User: Which surface of the target does this nanobody cover? The target is an ArsR-family transcriptional regulator from Clostridia, possibly just one domain of it.

Target sequence: MITMNHIETIKALGDNTRFKIIELLISHDYCVGALANNLGLTKAAVSQHLKVLRQAGIVWGEKRGYFTHYTVNKEVLKELSELFFELHKQSRVENTTCNKGCHNK

Starting nanobody: QVQLQESGGGLVQAGGSLRLSCAASGRLSGFFYVGWFRQAPGKEREFVTAISHNGDTINYADSVKGRFTISRDNAKNTAYLQMNSLKPEDTAVYYCAGSNEKDSELEEAYEYWGQGTQVTVSS

A model of the two together, with the target as the first chain:
């Protein structure tokens, strides 16, 4: 069952650029500048995408001196995989009342 | 957007106990730290305690060590503060806060705040 919290996370990930940012941050210790170069974007644009991801709890910020580094919150990814797996497993509920509604003529 | 709501505050006699709850409307697991801050009348808000996302790091202010215990239950989207051996000096508004930053004691690292719950410890 999907909660409102999962929907916000799915919305944040449902962007081509933000998903690429996640893939890069899982594989590399990139700063904002390196992300911008890799994606062909400005630092400002990448920073806005990172803000969306951070506010959704998908990445965490860490100050390393005067730079901020970002790490992916793998617990959120695990929770989403479990959610999708549970949806995959669910069987239909017996539902003769709803079938009557669907067959109105 | 995650919203935080504290509950469990009230009036208690010195030496007593109270358990505060912090309910998140969204995913508590999204926060690296969940923490508690408090503000006594006429004083600045101060750090009380924080717990990391997996519970491996827990920090307590010296004034509460051994008396207070923080916990979080990400599955229930709730964090708790168990306060034992309460003193009149613990009287304050207690705030639950969440941070997507790995800095646990800096108030500035916490972007998400509850409205606070009053704890009053009578002598």
């Amino acid at each position: 069952m999907i909660t409102m919290n999962h929907i916000e996370t799915i919305k944040a990930l449902g962007d081509n650029t933000r998903f690429k940012i996640i893939e890069l941050l899982i594989s590399h210790d990139y700063c904002v500048g390196a992300l911008a170069n890799n994606l062909g974007l400005t630092k400002a644009a990448v920073s806005q995408h990172l803000k969306v991801l951070r506010q959704a709890g998908i990445v965490w910020g860490e100050k390393r001196g005067y730079f901020t580094h970002y790490t992916v919150n793998k617990e959120v990814l695990k929770e989403l995989s479990e959610l999708f797996f549970e949806l995959h497993k669910q069987s239909r509920v017996e539902n003769t009342t709803c079938n009557k509604g669907c067959h109105n003529k | 957007q995650v919203q935080l709501q504290e509950s469990g505050g009230g009036l208690v006699q010195a030496g007593g106990s109270l358990r505060l709850s912090c309910a998140a409307s969204g995913r508590l697991s999204g926060f690296f730290y969940v923490g508690w801050f408090r503000q006594a009348p006429g004083k600045e808000r101060e750090f009380v305690t924080a717990i990391s996302h997996n519970g491996d790091t827990i920090n307590y202010a010296d004034s509460v060590k051994g008396r207070f215990t923080i916990s979080r239950d990400n599955a229930k989207n709730t964090a708790y503060l168990q306060m034992n051996s309460l003193k009149p000096e613990d009287t304050a508004v207690y705030y639950c806060a969440g941070s997507n930053e790995k800095d646990s004691e800096l108030e500035e690292a916490y972007e998400y705040w509850g409205q606070g719950t009053q704890v009053t410890v009578s002598s």

Reply: It covers a strand running through the target's Trp60, Gly61 and Glu62, along with the neighboring helices. The binder's CDR1 lies against Trp60 and reaches toward His6 and Glu79, CDR2 also meets Trp60, and CDR3 contacts Arg54 and the strand. Numbering is sequential along each chain, not by an antibody scheme. All structures and outcomes here are computed predictions, plausible but untested by experiment. Each round is compared with the parent sequence, meaning the best design up to that point.

User: Should mutating the binder's glycine 30 to aspartate be avoided?

Reply: Yes, predicted binding drops. Gly30, in CDR1, hydrogen bonds through its backbone to the target's Trp60. With aspartate, the binder has no reliable modelled placement, so its new contacts are unknown. A negative charge may be unwelcome here.

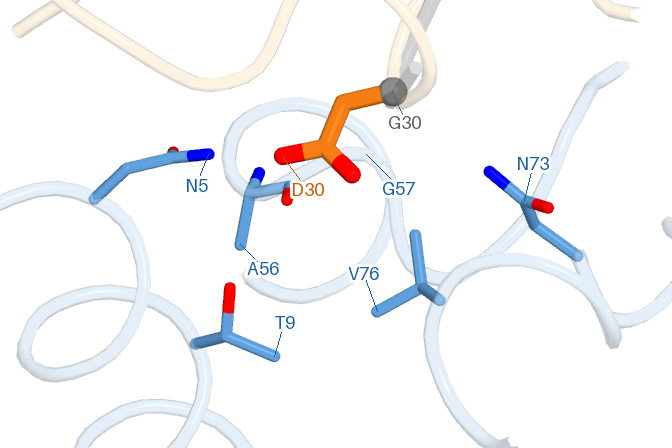
Glycine 30 to aspartate, overlaid on the parent's pose, with the old side chain gray, the new one orange and target residues, including Ala56, Gly57 and Asn73, blue. Each close-up shows one of several predicted models, with close polar atoms joined by dashes; the text counts only contacts that most of the models share.

User: What's the binding outcome of phenylalanine 31 to leucine?

Reply: A predicted reduction. This CDR1 phenylalanine only grazes the target's Trp60, yet the leucine variant finds no convincing position on the target. So faint a contact doesn't explain the loss.

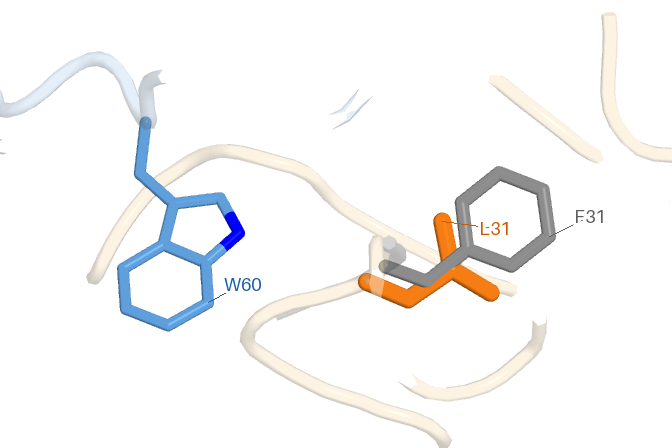
Phenylalanine 31 to leucine, with the target's Trp60.

User: Does phenylalanine 32 to tyrosine make the binder less effective at binding the target?

Reply: No, it is predicted to be about equally effective. Either ring at this CDR1 position rests against the target's Trp60, so the added hydroxyl seems tolerated. Elsewhere, the binder's Glu101 loses contact with the target's Gly61. The parent sequence keeps phenylalanine.

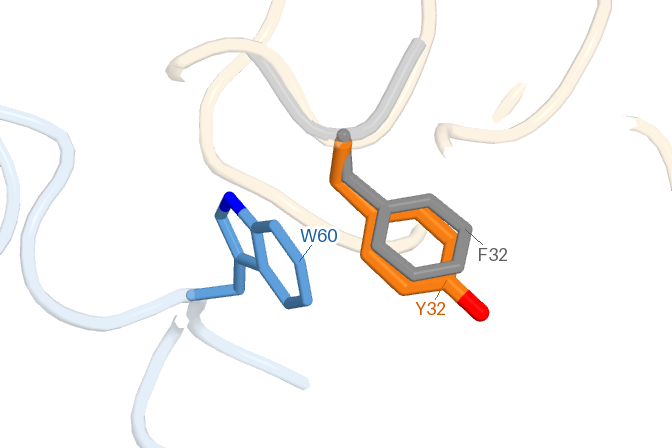
Phenylalanine 32 to tyrosine, beside the target's Trp60.

User: Assess whether the lysine 102 to asparagine variant is likely to gain or lose affinity.

Reply: It is predicted to lose affinity. Lys102, in CDR3, makes a backbone-to-backbone hydrogen bond with the target's Gly61, and both leans on Glu62 and forms a salt bridge with it. The variant's placement is uncertain. Asparagine is short and neutral, so losing that charge pair is a likely cause.

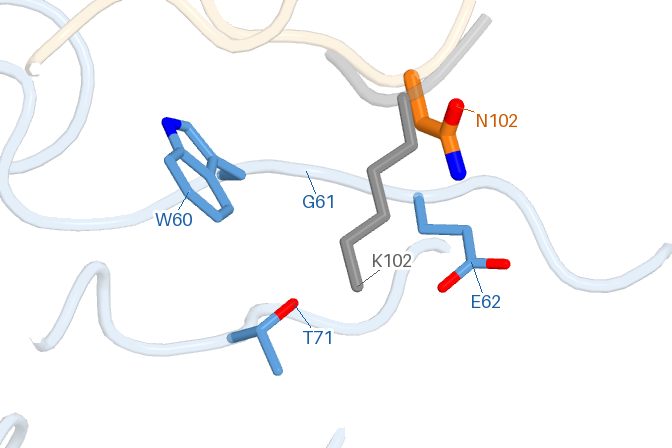
Lysine 102 to asparagine, with the target's Gly61, Glu62 and Thr71.

User: With phenylalanine 31 to serine, does the binder become less sticky toward the target?

Reply: Yes, less sticky in the prediction. The light touch on the target's Trp60 gives way to a complex that can't be modelled with confidence. Since leucine also falls short, the ring may help shape CDR1 itself.

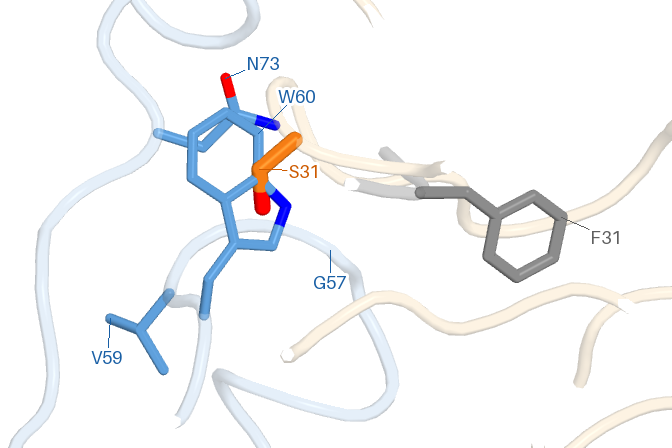
Phenylalanine 31 to serine, overlaid on the parent's pose near the target's Val59, Trp60 and Asn73.

User: Should asparagine 100 to methionine be avoided?

Reply: No, it boosts predicted binding. Asn100, in CDR3, lies against the target's Arg54 and hydrogen bonds to that residue's backbone. Methionine gives up this bond but still lies against Arg54, adds contact with Gly57, and keeps the backbone pairing with Gly61. A flexible, nonpolar side chain seems to fit this spot well enough to outweigh the lost bond. Met100 joins the parent sequence.

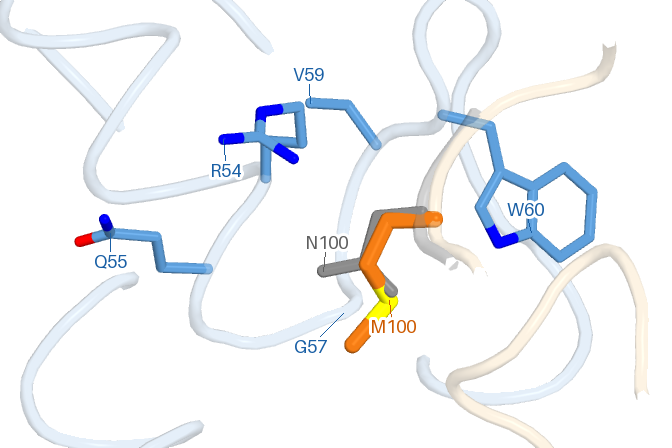
Asparagine 100 to methionine, with the target's Arg54, Gly57 and Trp60.

User: What's the binding outcome of lysine 102 to tryptophan?

Reply: A large predicted reduction. In the current parent, Lys102 hydrogen bonds to the target's Thr71 as well as engaging Gly61 and Glu62. Tryptophan leaves the binder without a dependable pose. Like asparagine, it can't form the salt bridge, and its bulk may add to the cost.

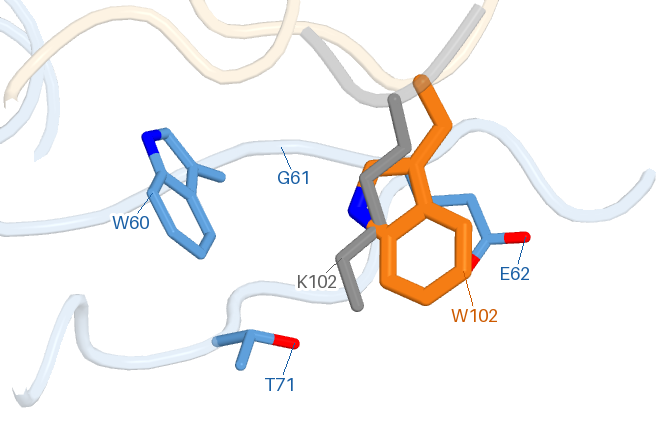
Lysine 102 to tryptophan, with the target's Gly61, Glu62 and Thr71.

User: Does aspartate 103 to tryptophan make the binder less effective?

Reply: Yes, it is expected to be far less effective. Asp103, in CDR3, has no lasting contact with the target, and the variant has no clear docking position, so contacts offer no explanation. Perhaps the small, charged residue supports the loop shape that presents its neighbor, Lys102.

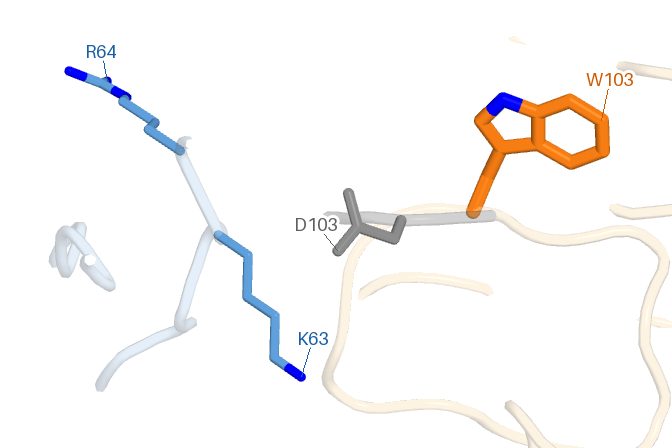
Aspartate 103 to tryptophan, near the target's Lys63 and Arg64.

User: Is the glycine 30 to arginine variant likely to gain or lose affinity?

Reply: It is predicted to gain affinity. Arg30 keeps the backbone hydrogen bond to the target's Trp60 and adds a bond to the backbone of Gln55. This comes despite losses elsewhere: the binder's Ser29 and Asn74 let go of the target's Glu75, and Met100 leaves Gly57. Backbone carbonyls at the end of a helix suit a long, positive hydrogen bond donor, which could also explain why aspartate fares poorly. Arg30 is carried forward.

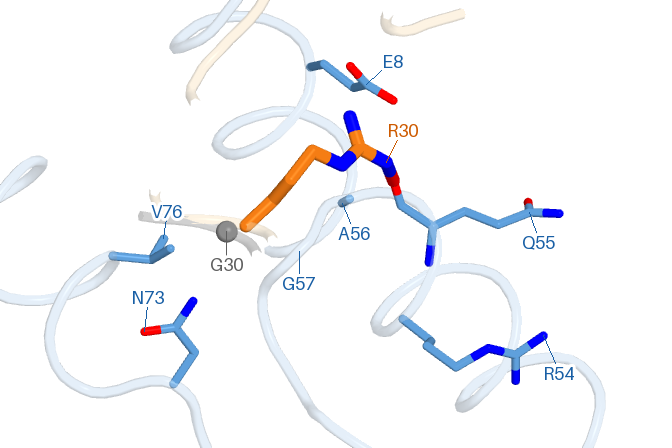
Glycine 30 to arginine, with the target's Glu8, Gln55, Ala56 and Gly57.

User: With Met100 and Arg30 in place, does phenylalanine 32 to tyrosine make the binder less sticky?

Reply: No, it is predicted to be about as sticky. Once again, tyrosine sits against the target's Trp60 just as phenylalanine does, and the hydroxyl brings no evident benefit. Phe32 stays.

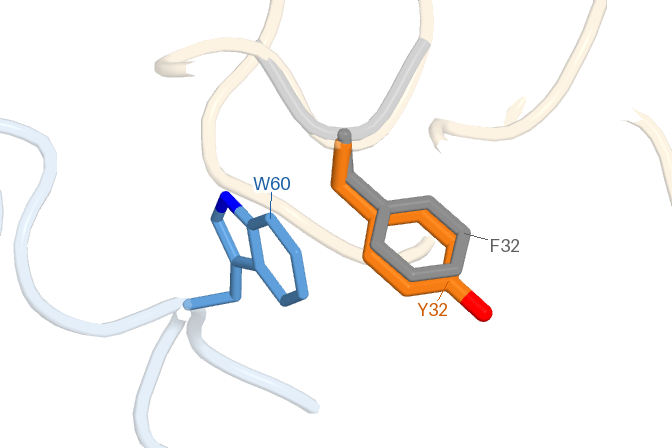
Phenylalanine 32 to tyrosine in the updated parent, with the target's Trp60.

User: Should phenylalanine 32 to aspartate be avoided?

Reply: Yes, predicted binding drops sharply. The ring that meets the target's Trp60 is gone, and no trustworthy pose emerges. A small, charged side chain is a poor partner for tryptophan's broad face. With tyrosine tolerated, this suggests that the aromatic ring is what matters.

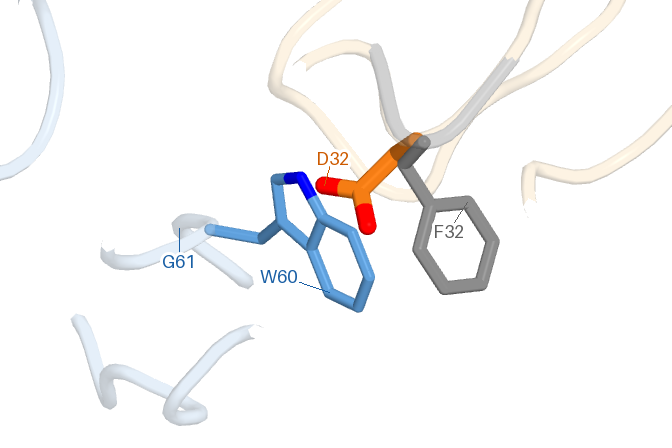
Phenylalanine 32 to aspartate, overlaid on the parent's pose by the target's Trp60 and Gly61.

User: What's the binding outcome of phenylalanine 31 to lysine?

Reply: A steep predicted reduction. Phe31 still only brushes the target's Trp60, while the lysine variant can't be placed reliably. If the ring does support CDR1, a flexible, charged chain would be a poor substitute.

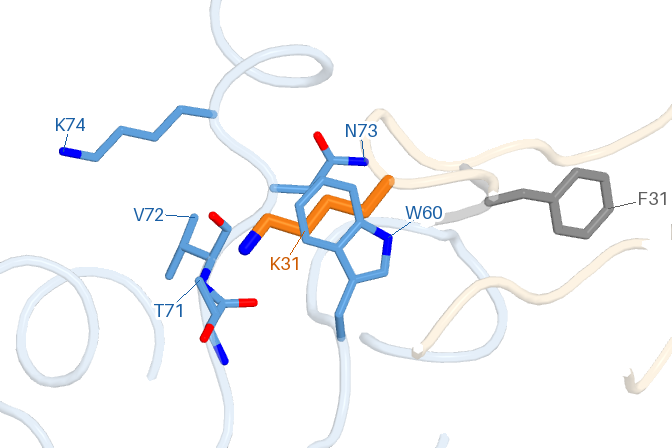
Phenylalanine 31 to lysine, overlaid on the parent's pose near the target's Trp60, Asn73 and Lys74.

User: Does arginine 27 to asparagine make the binder less effective?

Reply: Yes, less effective according to the prediction. Arg27, in CDR1, lies along the target's Asn5, His6 and Val76, hydrogen bonds to Thr9 and forms a salt bridge with Glu79. Asparagine manages only a hydrogen bond to Glu79. Arginine's length and charge probably let it span these helices in a way a short amide can't. The parent keeps Arg27.

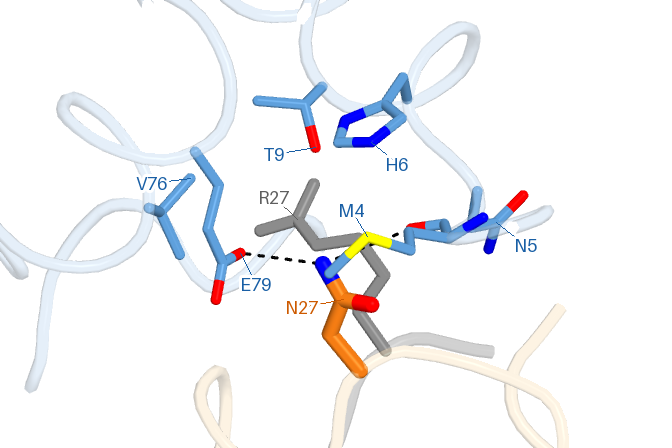
Arginine 27 to asparagine, with the target's Asn5, His6, Thr9, Val76 and Glu79.

User: Assess whether phenylalanine 31 to glutamine is likely to gain or lose affinity.

Reply: It is predicted to lose a great deal. The binder's position becomes uncertain, which the ring's marginal contact with the target's Trp60 can't account for. Glutamine is neutral, so the trouble at this position seems to go beyond charge.

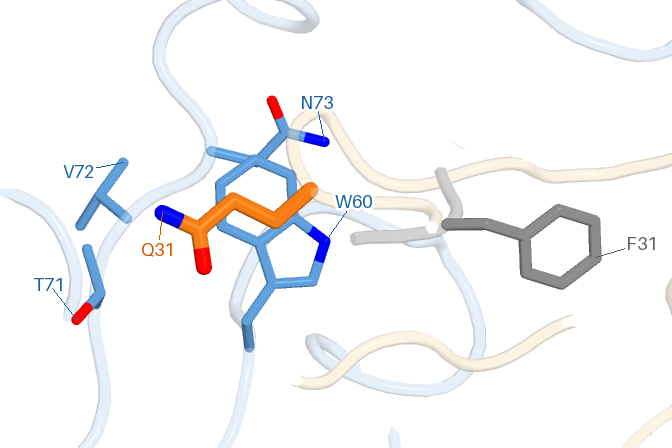
Phenylalanine 31 to glutamine, overlaid on the parent's pose near the target's Trp60, Thr71 and Asn73.

User: With glycine 26 to proline, does the binder become less sticky?

Reply: No, predicted stickiness is about the same. Gly26, at the start of CDR1, just skims the target's Asn5. Proline makes fuller contact with it, and the binder's Asn74 regains a hydrogen bond to the target's Glu75. These additions bring no clear benefit, perhaps because they lie at the rim of the interface. The mutation isn't kept.

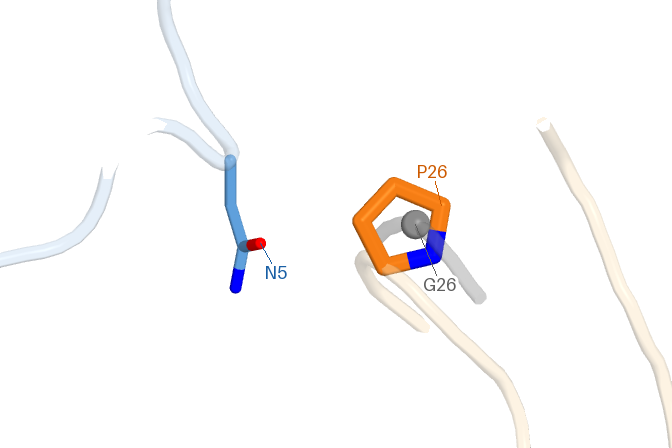
Glycine 26 to proline, beside the target's Asn5.

User: Should phenylalanine 31 to leucine be avoided in the current parent sequence?

Reply: Yes, predicted binding drops here too. This time there is a pose to inspect, and leucine grazes the target's Trp60 as phenylalanine does. The changes are nearby: the binder's Arg30 trades its bond to the target's Gln55 for hydrogen bonds to Thr9 and the Ala56 backbone, plus contact with Gly57. The binder's Arg27 also slips off Asn5. This fits the idea that Phe31 positions its neighbors in the loop.

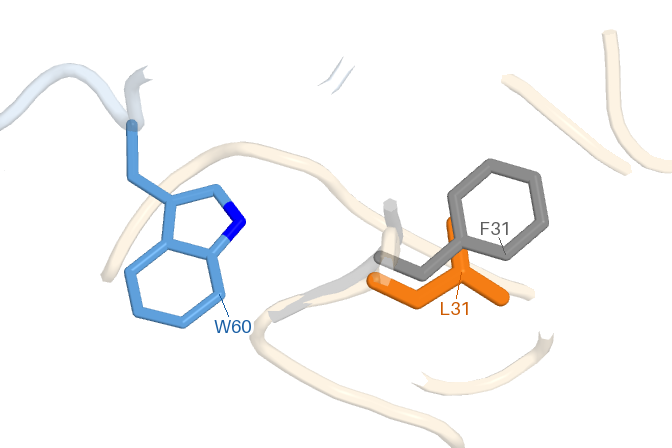
Phenylalanine 31 to leucine in the updated parent, with the target's Trp60.

User: What's the binding outcome of phenylalanine 31 to tyrosine?

Reply: A large predicted reduction. Tyrosine adds only a hydroxyl to the ring that skims the target's Trp60, yet no credible pose remains. The contacts don't say why, though the site may have no room for extra length or polarity. The same swap is harmless at position 32, so each ring has to be judged in its own setting.

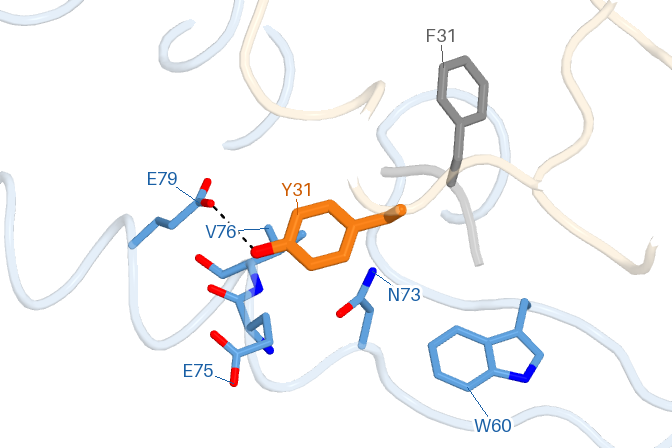
Phenylalanine 31 to tyrosine, with the target's Trp60, Asn73, Glu75 and Val76.

User: Does glutamate 101 to tryptophan make the binder less effective?

Reply: No, it is predicted to be far more effective. Glu101, in CDR3, rests only against the target's Gly61. Tryptophan keeps that contact and spreads across Arg54, Glu62, Lys63 and Thr68. Glycine has no side chain, which probably leaves room for a broad ring to lie on the strand among the nonpolar parts of the surrounding side chains. Removing a negative charge near the target's Glu62 may also help. Trp101 is kept.

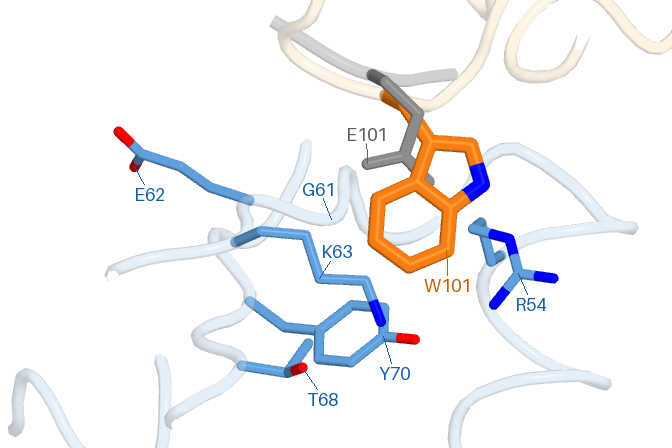
Glutamate 101 to tryptophan, with the target's Arg54, Gly61, Glu62, Lys63 and Thr68.

User: Which design comes out best overall?

Reply: The one combining asparagine 100 to methionine, glycine 30 to arginine and glutamate 101 to tryptophan. It is predicted to bind far better than the starting nanobody, and its interface is modelled with confidence.

Final sequence: QVQLQESGGGLVQAGGSLRLSCAASGRLSRFFYVGWFRQAPGKEREFVTAISHNGDTINYADSVKGRFTISRDNAKNTAYLQMNSLKPEDTAVYYCAGSMWKDSELEEAYEYWGQGTQVTVSS

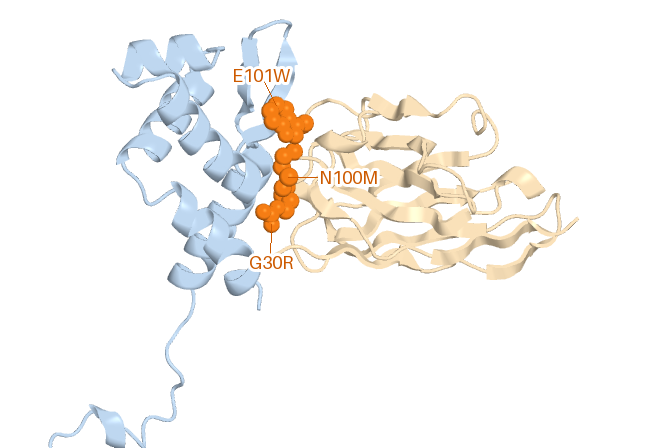
The whole final complex, with the target pale blue, the binder pale orange and the side chains that differ from the start as orange spheres.

User: What does this target want from a binder?

Reply: The predictions favor a binder that covers the target's strand around Trp60 and Gly61 and anchors itself with charge pairs on either side.

In CDR3, they favor nonpolar methionine at 100, against the target's Arg54 and Trp60 in the final model, and a broad tryptophan ring at 101. Position 102 suits lysine, which is long and positive and reaches the target's Glu62 and Thr71. The backbones of 100 and 102 both pair with Gly61.

In CDR1, they favor arginine at 27 for the salt bridge with the target's Glu79, arginine at 30 to reach the Gln55 backbone, and phenylalanine or tyrosine at 32 against Trp60. The binder's Ser29, His53 and Glu111 also hold on, at the target's Asn73 and Glu79, Trp60, and Arg54 respectively, though no round tests them.

The predictions argue against aspartate at 30 or 32, asparagine at 27, asparagine or tryptophan at 102, and tryptophan at 103. They also favor leaving Phe31 alone: it hardly meets the target, yet every replacement tried lowers predicted binding.